User: The target is thioredoxin from Acholeplasmataceae: MHEYQGQPIDELVGSGKPVLIQYYADWCGPCQMLKPVLEELSKEITDVTFYRVNIESYRDLAVSAGIQSIPTVVVYKDGKEKVREAGFKPKHLMETWIKANK
The starting antibody Fv is: VH: EVQLVESGGGLVQPGGSLRLSCAASGFTLIQYYIHWVRQAPGKGLEWVASILGFNGKTSYADSVKGRFTISADTSKNTAYLQMNSLRAEDTAVYYCARFAGGFYVPDWDKGRYLAYWGQGTLVTVSS VL: DIQMTQSPSSLSASVGDRVTITCRASQSISYYLAWYQQKPGKAPKLLIYSASSLQSGVPSRFSGSRSGTDFTLTISSLQPEDFATYYCQQASSSVRTFGQGTKVEIK

Structure prediction before any mutation:
């Protein structure tokens, strides 16, 4: 799973594969709970590119994306947002959700 | 309502040990960092330690490293501070505290700052 | 550790006075600074977070500002309930540090 480094979001989500972005903060317990879940899934679901965005480092990105809570996971397909989900999910629910929306 | 209640303070001899408890209610400990902050009589605030309930990730002030251990039992919704090799300078009121807000706008900007505090428990280290 | 140098250590003021307390960080902490108020026998109360943001329920006479590593708490018109000790705290690193405190006393 990749840490977002500030590259233009259009280039990231326009890469040809579906892109999953987790918005997080280091102090956020539910975000830390979701991190290992998404790390495991990123190794298993290889036709999706997984990113994490630190909302304190990239506040303007989080605001422009309309993120209202953390953790939030957004799936992009064909360069456009398809779905988003807020809050922690255990691995089996997160996997089912990703597979349904990739 | 978020509440934190400290207990386990008392009188202990130098070199002795004591375990403090921080009972949490109104929130799930597993999701939050819990902090210990102490205040010696007539002195300022000193941050002591923190733990994230989920994974047990800890941080300590240099003044207590190697002597104090913070832990959490998420099944009891309680954090602990095990204090070993106690010294006279460890005499203080010990507070437990939690970060402000939640995980939603606008409160997500408050995740670094301590808004919920217990009433404190007094530890006296004296011969 | 990041050191927080707070000044003055105490001050005397009258009701209605403008009070200014300063805090300096030993290194960059961005805007990750809080101000707390503490009255005798009570736990600290969060006043200001993120250097300048007012905590819910805190009167608007309290304000915070930042210039580089210098931070200021201002009480625009001191009230009787504001006689207390004030602390700054850096929240940039996982190892938190407080300033030494400023006692605001009635003149």
């Amino acid at each position: 799973m990749h840490e977002y480094q500030g590259q233009p979001i259009d280039e990231l989500v326009g890469s040809g594969k579906p892109v999953l972005i987790q918005y997080y903060a280091d102090w956020c317990g539910p975000c830390q709970m979701l991190k290992p879940v998404l790390e495991e899934l990123s190794k298993e679901i290889t036709d999706v590119t997984f990113y994490r965005v630190n909302i304190e480092s990239y506040r303007d990105l989080a605001v422009s994306a309309g993120i209202q809570s953390i953790p939030t996971v957004v799936v992009y397909k064909d360069g456009k947002e398809k779905v988003r989900e807020a809050g922690f999910k255990p691995k089996h629910l997160m996997e089912t959700w990703i597979k349904a929306n990739k | 309502e978020v509440q934190l209640v400290e207990s386990g303070g008392g009188l202990v001899q130098p070199g002795g040990s004591l375990r403090l408890s921080c009972a949490a209610s109104g929130f799930t400990l597993i999701q939050y960092y819990i902090h210990w902050v102490r205040q010696a009589p007539g002195k300022g605030l000193e941050w002591v330690a923190s733990i994230l309930g989920f994974n047990g990730k800890t941080s300590y002030a240099d003044s207590v490293k190697g002597r104090f251990t913070i832990s959490a039992d998420t099944s009891k919704n309680t954090a602990y501070l095990q204090m070993n090799s106690l010294r006279a300078e460890d005499t203080a009121v010990y507070y437990c505290a939690r970060f402000a807000g939640g995980f939603y706008v606008p409160d997500w900007d408050k995740g670094r700052y301590l808004a919920y505090w217990g009433q404190g428990t007094l530890v006296t280290v004296s011969s | 550790d990041i050191q927080m140098t707070q000044s003055p250590s105490s001050l005397s003021a009258s009701v209605g006075d403008r009070v200014t307390i300063t805090c300096r960080a030993s290194q960059s902490i961005s805007y990750y600074l809080a101000w707390y108020q503490q009255k005798p026998g009570k736990a600290p109360k969060l006043l200001i977070y993120s250097a300048s943001s007012l905590q819910s329920g805190v009167p608007s006479r309290f304000s915070g500002s930042r210039s580089g590593t210098d931070f200021t708490l201002t009480i625009s018109s001191l009230q009787p309930e504001d006689f207390a000790t004030y602390y700054c705290q850096q929240a940039s690193s996982s190892v938190r540090t407080f300033g030494q405190g400023t006692k605001v006393e009635i003149k």
How does it sit?

Reply: All structures and outcomes here come from computation, not from measured affinities. Numbering is sequential along each chain.

Heavy-chain Tyr33, Phe99, Phe103 and Trp108 gather around target Trp27. In CDR-H3, Phe103 and Val105 make backbone hydrogen bonds with target Ile70 and Gln68, while Asp109 and Arg112 form salt bridges with target Arg59 and Glu56. Heavy-chain Gln31, Leu52 and Phe54 meet the target helix spanning Gly29 to Met33, and light-chain Tyr32 rests against target Glu56.

User: Describe how the variant with heavy-chain Tyr33→Val, Phe99→Met and Gly111→Glu binds compared with the start.

Reply: It is predicted to bind far more weakly, with no reliable pose. Two rings that lay against target Trp27 are gone, and a charge replaces a glycine grazing it. Any of these could be responsible.

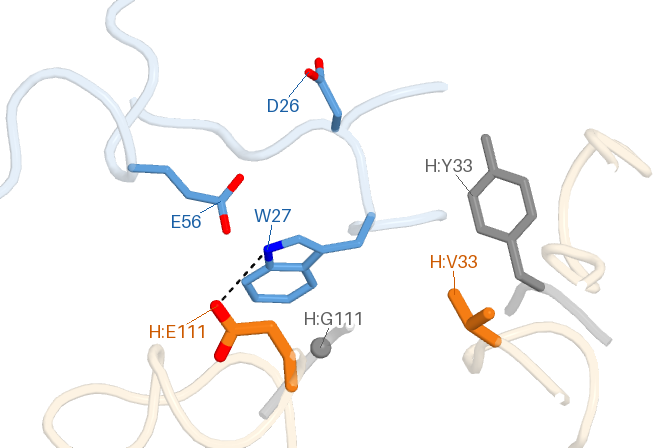
Heavy-chain Gly111→Glu and Tyr33→Val near target Asp26, Trp27 and Glu56, with old side chains gray, new ones orange and target residues blue. The close-ups each come from a single predicted structure, whose polar contacts are dashed; only those that persist from model to model count as bonds in the text.

User: Do heavy-chain Phe99→Asn, Gly102→Thr and Phe103→Asp make it stick better?

Reply: No, predicted binding is far worse, and placement is uncertain. Phe103 covered target Trp27, Cys28, Pro30 and Ile70, a nonpolar patch that probably suits aspartate poorly.

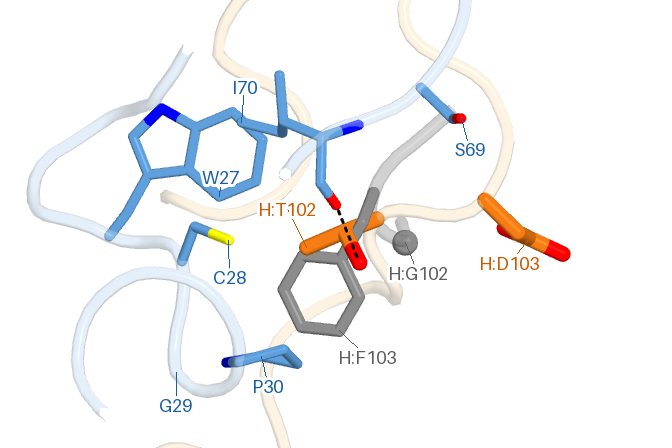
Heavy-chain Phe103→Asp and Gly102→Thr near target Trp27, Pro30 and Ile70.

User: What is expected of heavy-chain Leu52→Asp, Trp108→Ile and Gly111→Glu?

Reply: Probably much diminished binding, without a dependable pose. Trp108 spanned target Trp27, Ile55, Ile67, Ser69 and Ile70, a reach isoleucine is unlikely to match. The two new acids may also contribute.

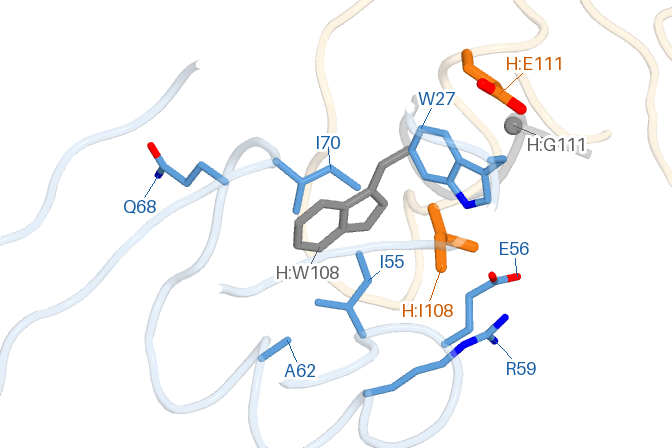
Heavy-chain Trp108→Ile and Gly111→Glu near target Trp27, Ile55 and Ile70.

User: Are heavy-chain Phe103→Leu, Tyr104→Asn and Asp109→Glu harmful or helpful?

Reply: Harmful, by prediction, and the pose is unresolved. Glutamate keeps the charge that paired with target Arg59, so suspicion falls more on the rings lost from target Trp27 and Ser69.

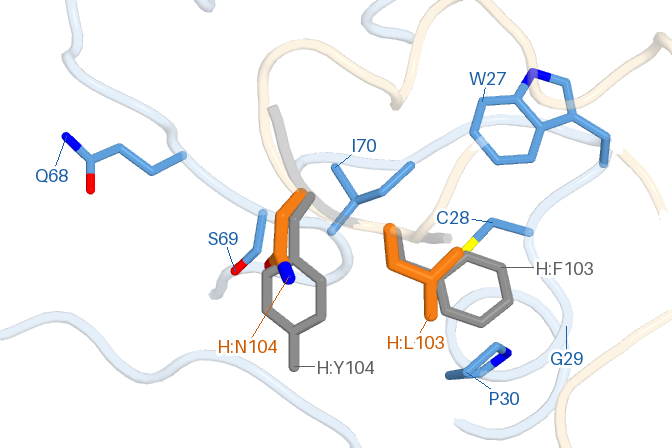
Heavy-chain Phe103→Leu and Tyr104→Asn near target Trp27, Ser69 and Ile70.

User: Assess whether heavy-chain Gln31→Ser, Phe54→Ile and Arg112→Glu damage binding.

Reply: They do; modelled binding suffers badly, and no trustworthy pose emerges. Reversing the charge opposite target Glu56 plausibly turns attraction into repulsion, while both side chains on the target helix shrink.

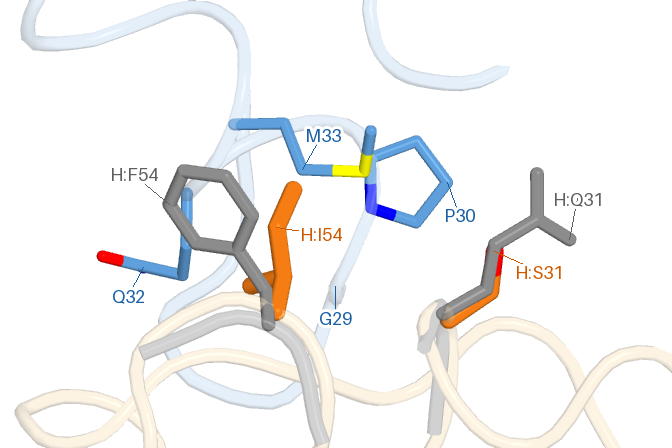
Heavy-chain Gln31→Ser and Phe54→Ile, laid onto the earlier pose, near target Pro30, Gln32 and Met33.

User: How does a variant with heavy-chain Phe54→Leu and Gly111→Lys plus light-chain Tyr32→Leu compare?

Reply: It is predicted to bind far more weakly than the start and cannot be placed reliably. It gives up rings against target Gln32, Met33 and Glu56, and lysine may crowd the space beside target Trp27.

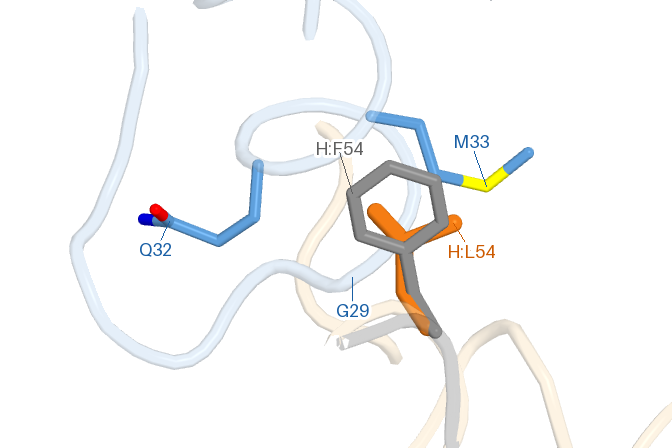
Heavy-chain Phe54→Leu, laid onto the earlier pose, near target Gln32 and Met33.

User: Do heavy-chain Phe54→Met, Phe99→Val and Gly111→Val improve binding?

Reply: No, they make predicted binding far worse, leaving no clear pose. All three replacements are nonpolar, so shape may matter at the target helix and Trp27, or the loop may need glycine's flexibility.

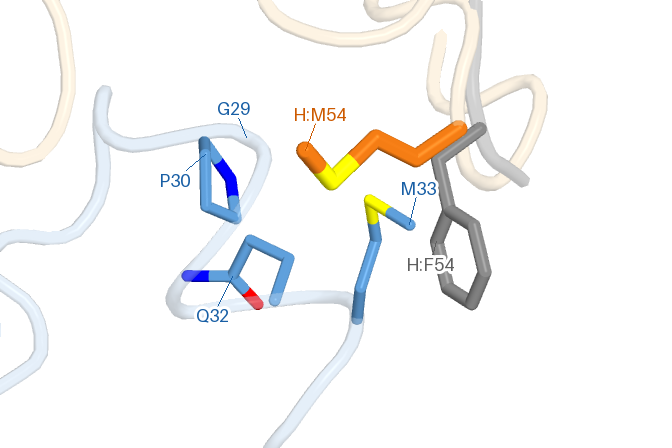
Heavy-chain Phe54→Met, laid onto the earlier pose, near target Gln32 and Met33.

User: What is the expected outcome of heavy-chain Tyr32→Asn, Phe99→Leu and Tyr104→Phe?

Reply: Probably improved binding, and this becomes the current lead. Leu99 and Phe104 keep their predecessors' contacts with target Trp27 and Ser69, and position 32 still makes no steady contact. Heavy-chain Tyr33 gains a hydrogen bond to the backbone of target Asp26, and Phe54 reaches target Pro36, while light-chain Tyr32 leaves target Glu56. That suggests a subtle reseating, attributable to no single mutation.

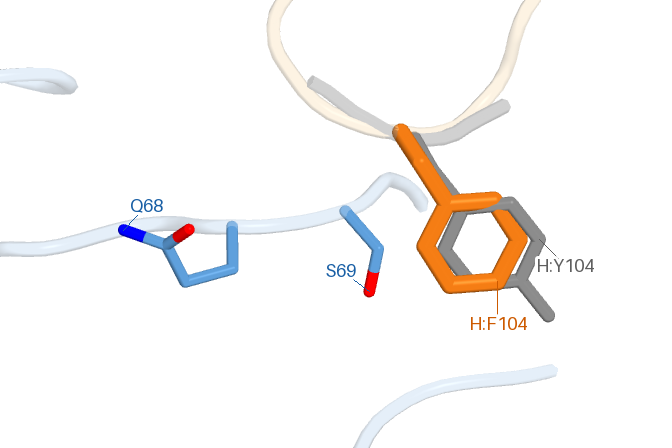
Heavy-chain Tyr104→Phe near target Gln68 and Ser69.

User: On that lead, are heavy-chain Gly101→Lys, Phe103→Leu and Phe104→Leu harmful or helpful?

Reply: They are predicted to be harmful. Lys101 finds no steady partner. Leu103 touches target Trp27 and Ile70 but loses Cys28, Pro30 and the backbone bond, and Leu104 only brushes target Gln68. Heavy-chain Val105 also loses its backbone bond, so despite a few new contacts, the loop seems to slip.

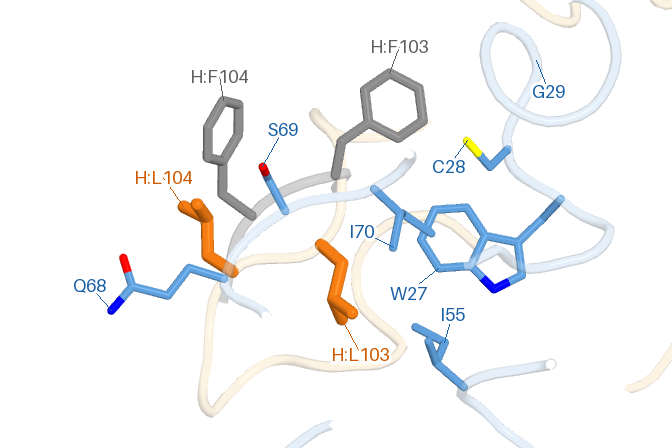
Heavy-chain Phe103→Leu and Phe104→Leu near target Trp27, Gln68 and Ile70.

User: Assess whether heavy-chain Leu99→Val, Phe104→Glu and Val105→Arg damage binding.

Reply: They don't; predicted binding is about stable, and the lead stays. Val99 drops away from target Trp27, but Glu104 still lies against target Ser69 and Arg105 keeps the backbone bond to target Gln68. Such a bond needs no particular side chain, which may explain the tolerance.

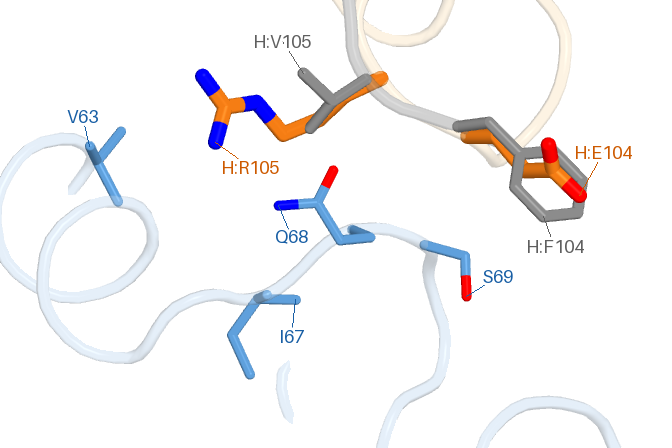
Heavy-chain Val105→Arg and Phe104→Glu near target Gln68 and Ser69.

User: Describe how heavy-chain Phe103→Leu, Gly111→Asp and Arg112→Met compare with the current lead.

Reply: The variant is expected to bind far more weakly, with no settled pose. Methionine cannot form the salt bridge to target Glu56, aspartate adds negative charge nearby, and a ring leaves target Trp27.

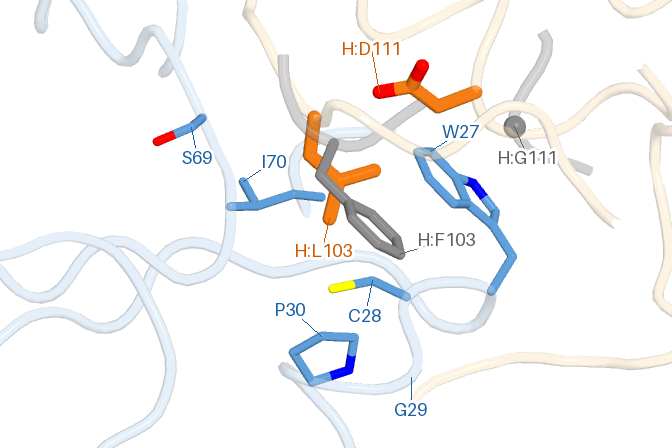
Heavy-chain Phe103→Leu and Gly111→Asp near target Trp27, Pro30 and Ile70.

User: Do heavy-chain Tyr33→Lys, Phe103→Met and Gly111→Trp make it stick better?

Reply: No, computed binding is far worse and the pose doubtful. Two rings leave target Trp27, including the tyrosine bonded to target Asp26, and tryptophan may not fit where glycine sat.

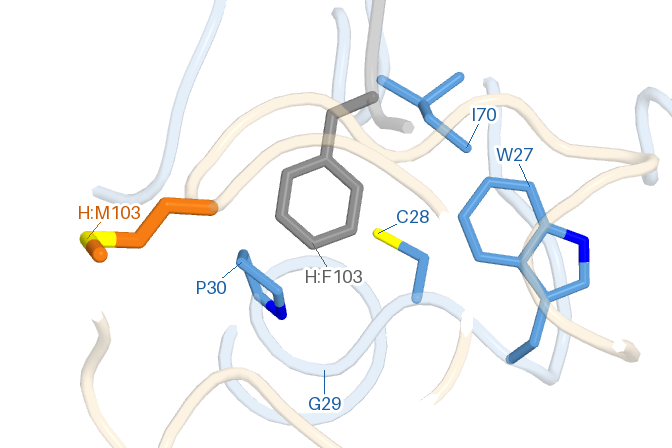
Heavy-chain Phe103→Met, laid onto the earlier pose, near target Trp27, Pro30 and Ile70.

User: What is expected of heavy-chain Phe54→Tyr, Phe104→His and Gly111→Leu?

Reply: Probably much diminished binding, with no credible placement. Rings remain at the positions that faced the target helix and Ser69, so losing Gly111 is a likely cause, though it never changes alone.

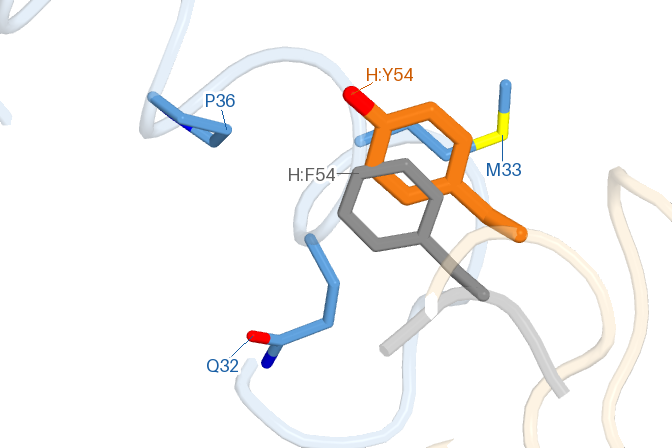
Heavy-chain Phe54→Tyr near target Gln32, Met33 and Pro36.

User: Are heavy-chain Gln31→Gly, Gly102→Ser and Phe104→Thr harmful or helpful?

Reply: Neither; they are predicted to be roughly neutral, and the lead stands. Gly31 only skims target Pro30, which glutamine pressed against, and Ser102 has no steady contact. Thr104 keeps target Ser69, again suggesting that no ring is needed there.

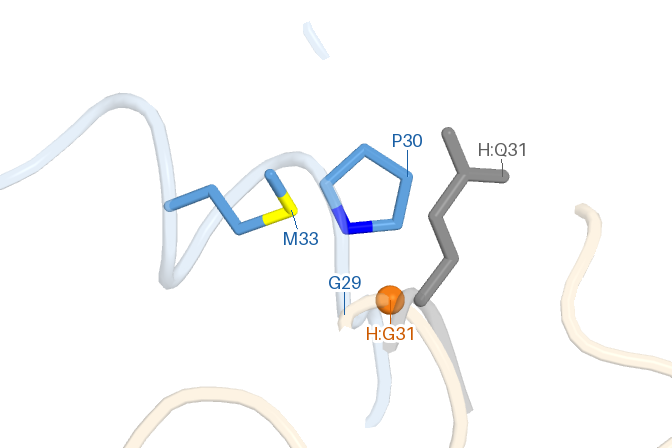
Heavy-chain Gln31→Gly near target Gly29, Pro30 and Met33.

User: Assess whether heavy-chain Thr58→Ser, Gly102→Ser and Phe103→Tyr damage binding.

Reply: They don't; predicted binding improves, making this the current lead. Tyr103 keeps target Trp27, Cys28, Pro30 and the backbone bond, and restores side-on contact with target Ile70 that the previous lead lacked. Ser58 has no steady contact and Ser102 just grazes target Trp27, so tyrosine is the likeliest contributor, though it is not isolated.

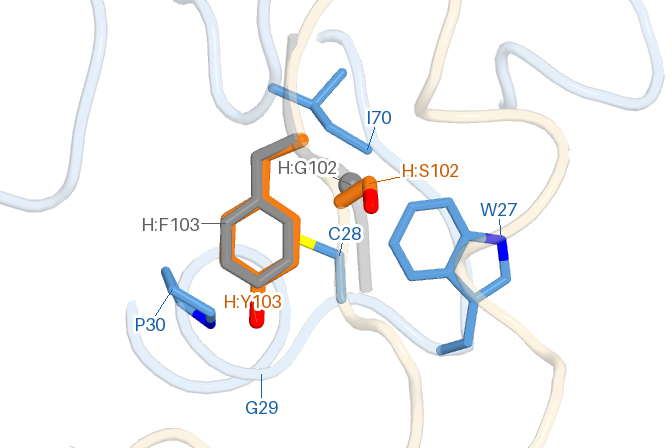
Heavy-chain Phe103→Tyr and Gly102→Ser near target Trp27, Pro30 and Ile70.

User: How does a variant with heavy-chain Phe54→Ile, Tyr103→Asn and Phe104→Ile compare with that lead?

Reply: It is predicted to bind far more weakly. Asn103 keeps the backbone bond to target Ile70 but abandons Trp27, Cys28 and Pro30. Ile54 holds only target Met33, and Ile104 hardly reaches target Ser69. A new salt bridge from heavy-chain Arg112 to target Asp26 apparently cannot compensate.

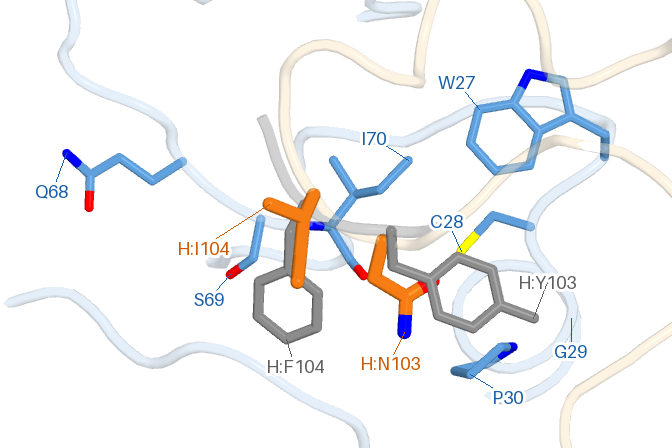
Heavy-chain Tyr103→Asn and Phe104→Ile near target Trp27, Ser69 and Ile70.

User: Do heavy-chain Leu99→Ile, Tyr103→Lys and Trp108→Val improve binding?

Reply: No, modelled binding is far worse. Ile99 sits closer to target Trp27, but Lys103 retains only its backbone bond, and Val108 loses target Ile67, Ser69 and Ile70. The large rings seem to provide coverage that these side chains cannot.

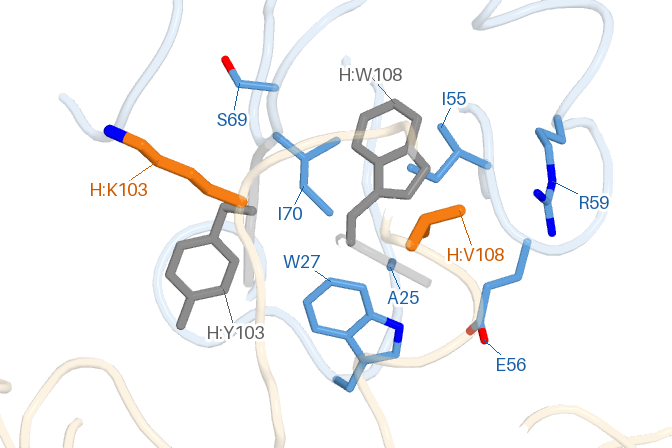
Heavy-chain Trp108→Val and Tyr103→Lys near target Trp27, Ile55 and Ile70.

User: What is the expected outcome of heavy-chain Leu99→Asn, Ser102→Thr and Tyr103→Asn?

Reply: Probably much diminished binding. Asn99 leaves target Trp27, Thr102 only brushes the surface, and Asn103 loses both tyrosine's close contacts and its backbone bond. Heavy-chain Trp108 also lets go of target Ser69 and Ile70, suggesting that the ring at 103 helps seat the loop.

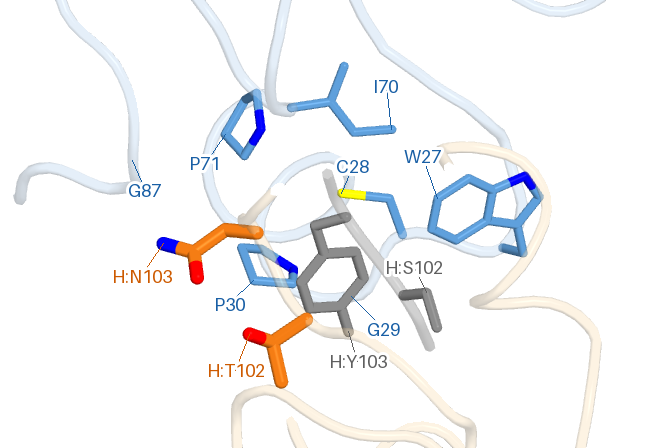
Heavy-chain Tyr103→Asn and Ser102→Thr near target Trp27, Pro30 and Ile70.

User: Which design is best overall?

Reply: It carries heavy-chain Tyr32→Asn, Thr58→Ser, Phe99→Leu, Gly102→Ser, Phe103→Tyr and Tyr104→Phe, and is predicted to bind far better than the start, with a confidently modelled interface.

Its sequence is: VH: EVQLVESGGGLVQPGGSLRLSCAASGFTLIQNYIHWVRQAPGKGLEWVASILGFNGKSSYADSVKGRFTISADTSKNTAYLQMNSLRAEDTAVYYCARLAGSYFVPDWDKGRYLAYWGQGTLVTVSS VL: DIQMTQSPSSLSASVGDRVTITCRASQSISYYLAWYQQKPGKAPKLLIYSASSLQSGVPSRFSGSRSGTDFTLTISSLQPEDFATYYCQQASSSVRTFGQGTKVEIK

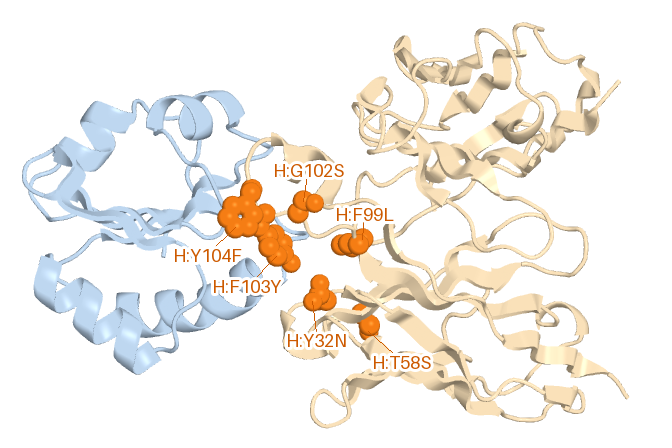
The whole final complex, with the target pale blue, the binder pale orange and side chains that differ from the start as orange spheres.

User: What does this target want from a binder?

Reply: The predictions favor large heavy-chain rings on the nonpolar surface around target Trp27 and Ile70: tyrosine or phenylalanine at 103, tryptophan at 108 and tyrosine at 33. They also favor Phe54 on the target helix, backbone bonds from 103 and 105, and Asp109 and Arg112 opposite target Arg59 and Glu56. Leucine works at heavy-chain 99, while 31, 104 and 105 appear more tolerant.

Since mutations always come in groups, each preference is an inference. With that caveat, the predictions argue against non-aromatic residues at heavy-chain 103, shrinking Trp108, replacing Phe54, removing the positive charge at 112, or putting a side chain at Gly111.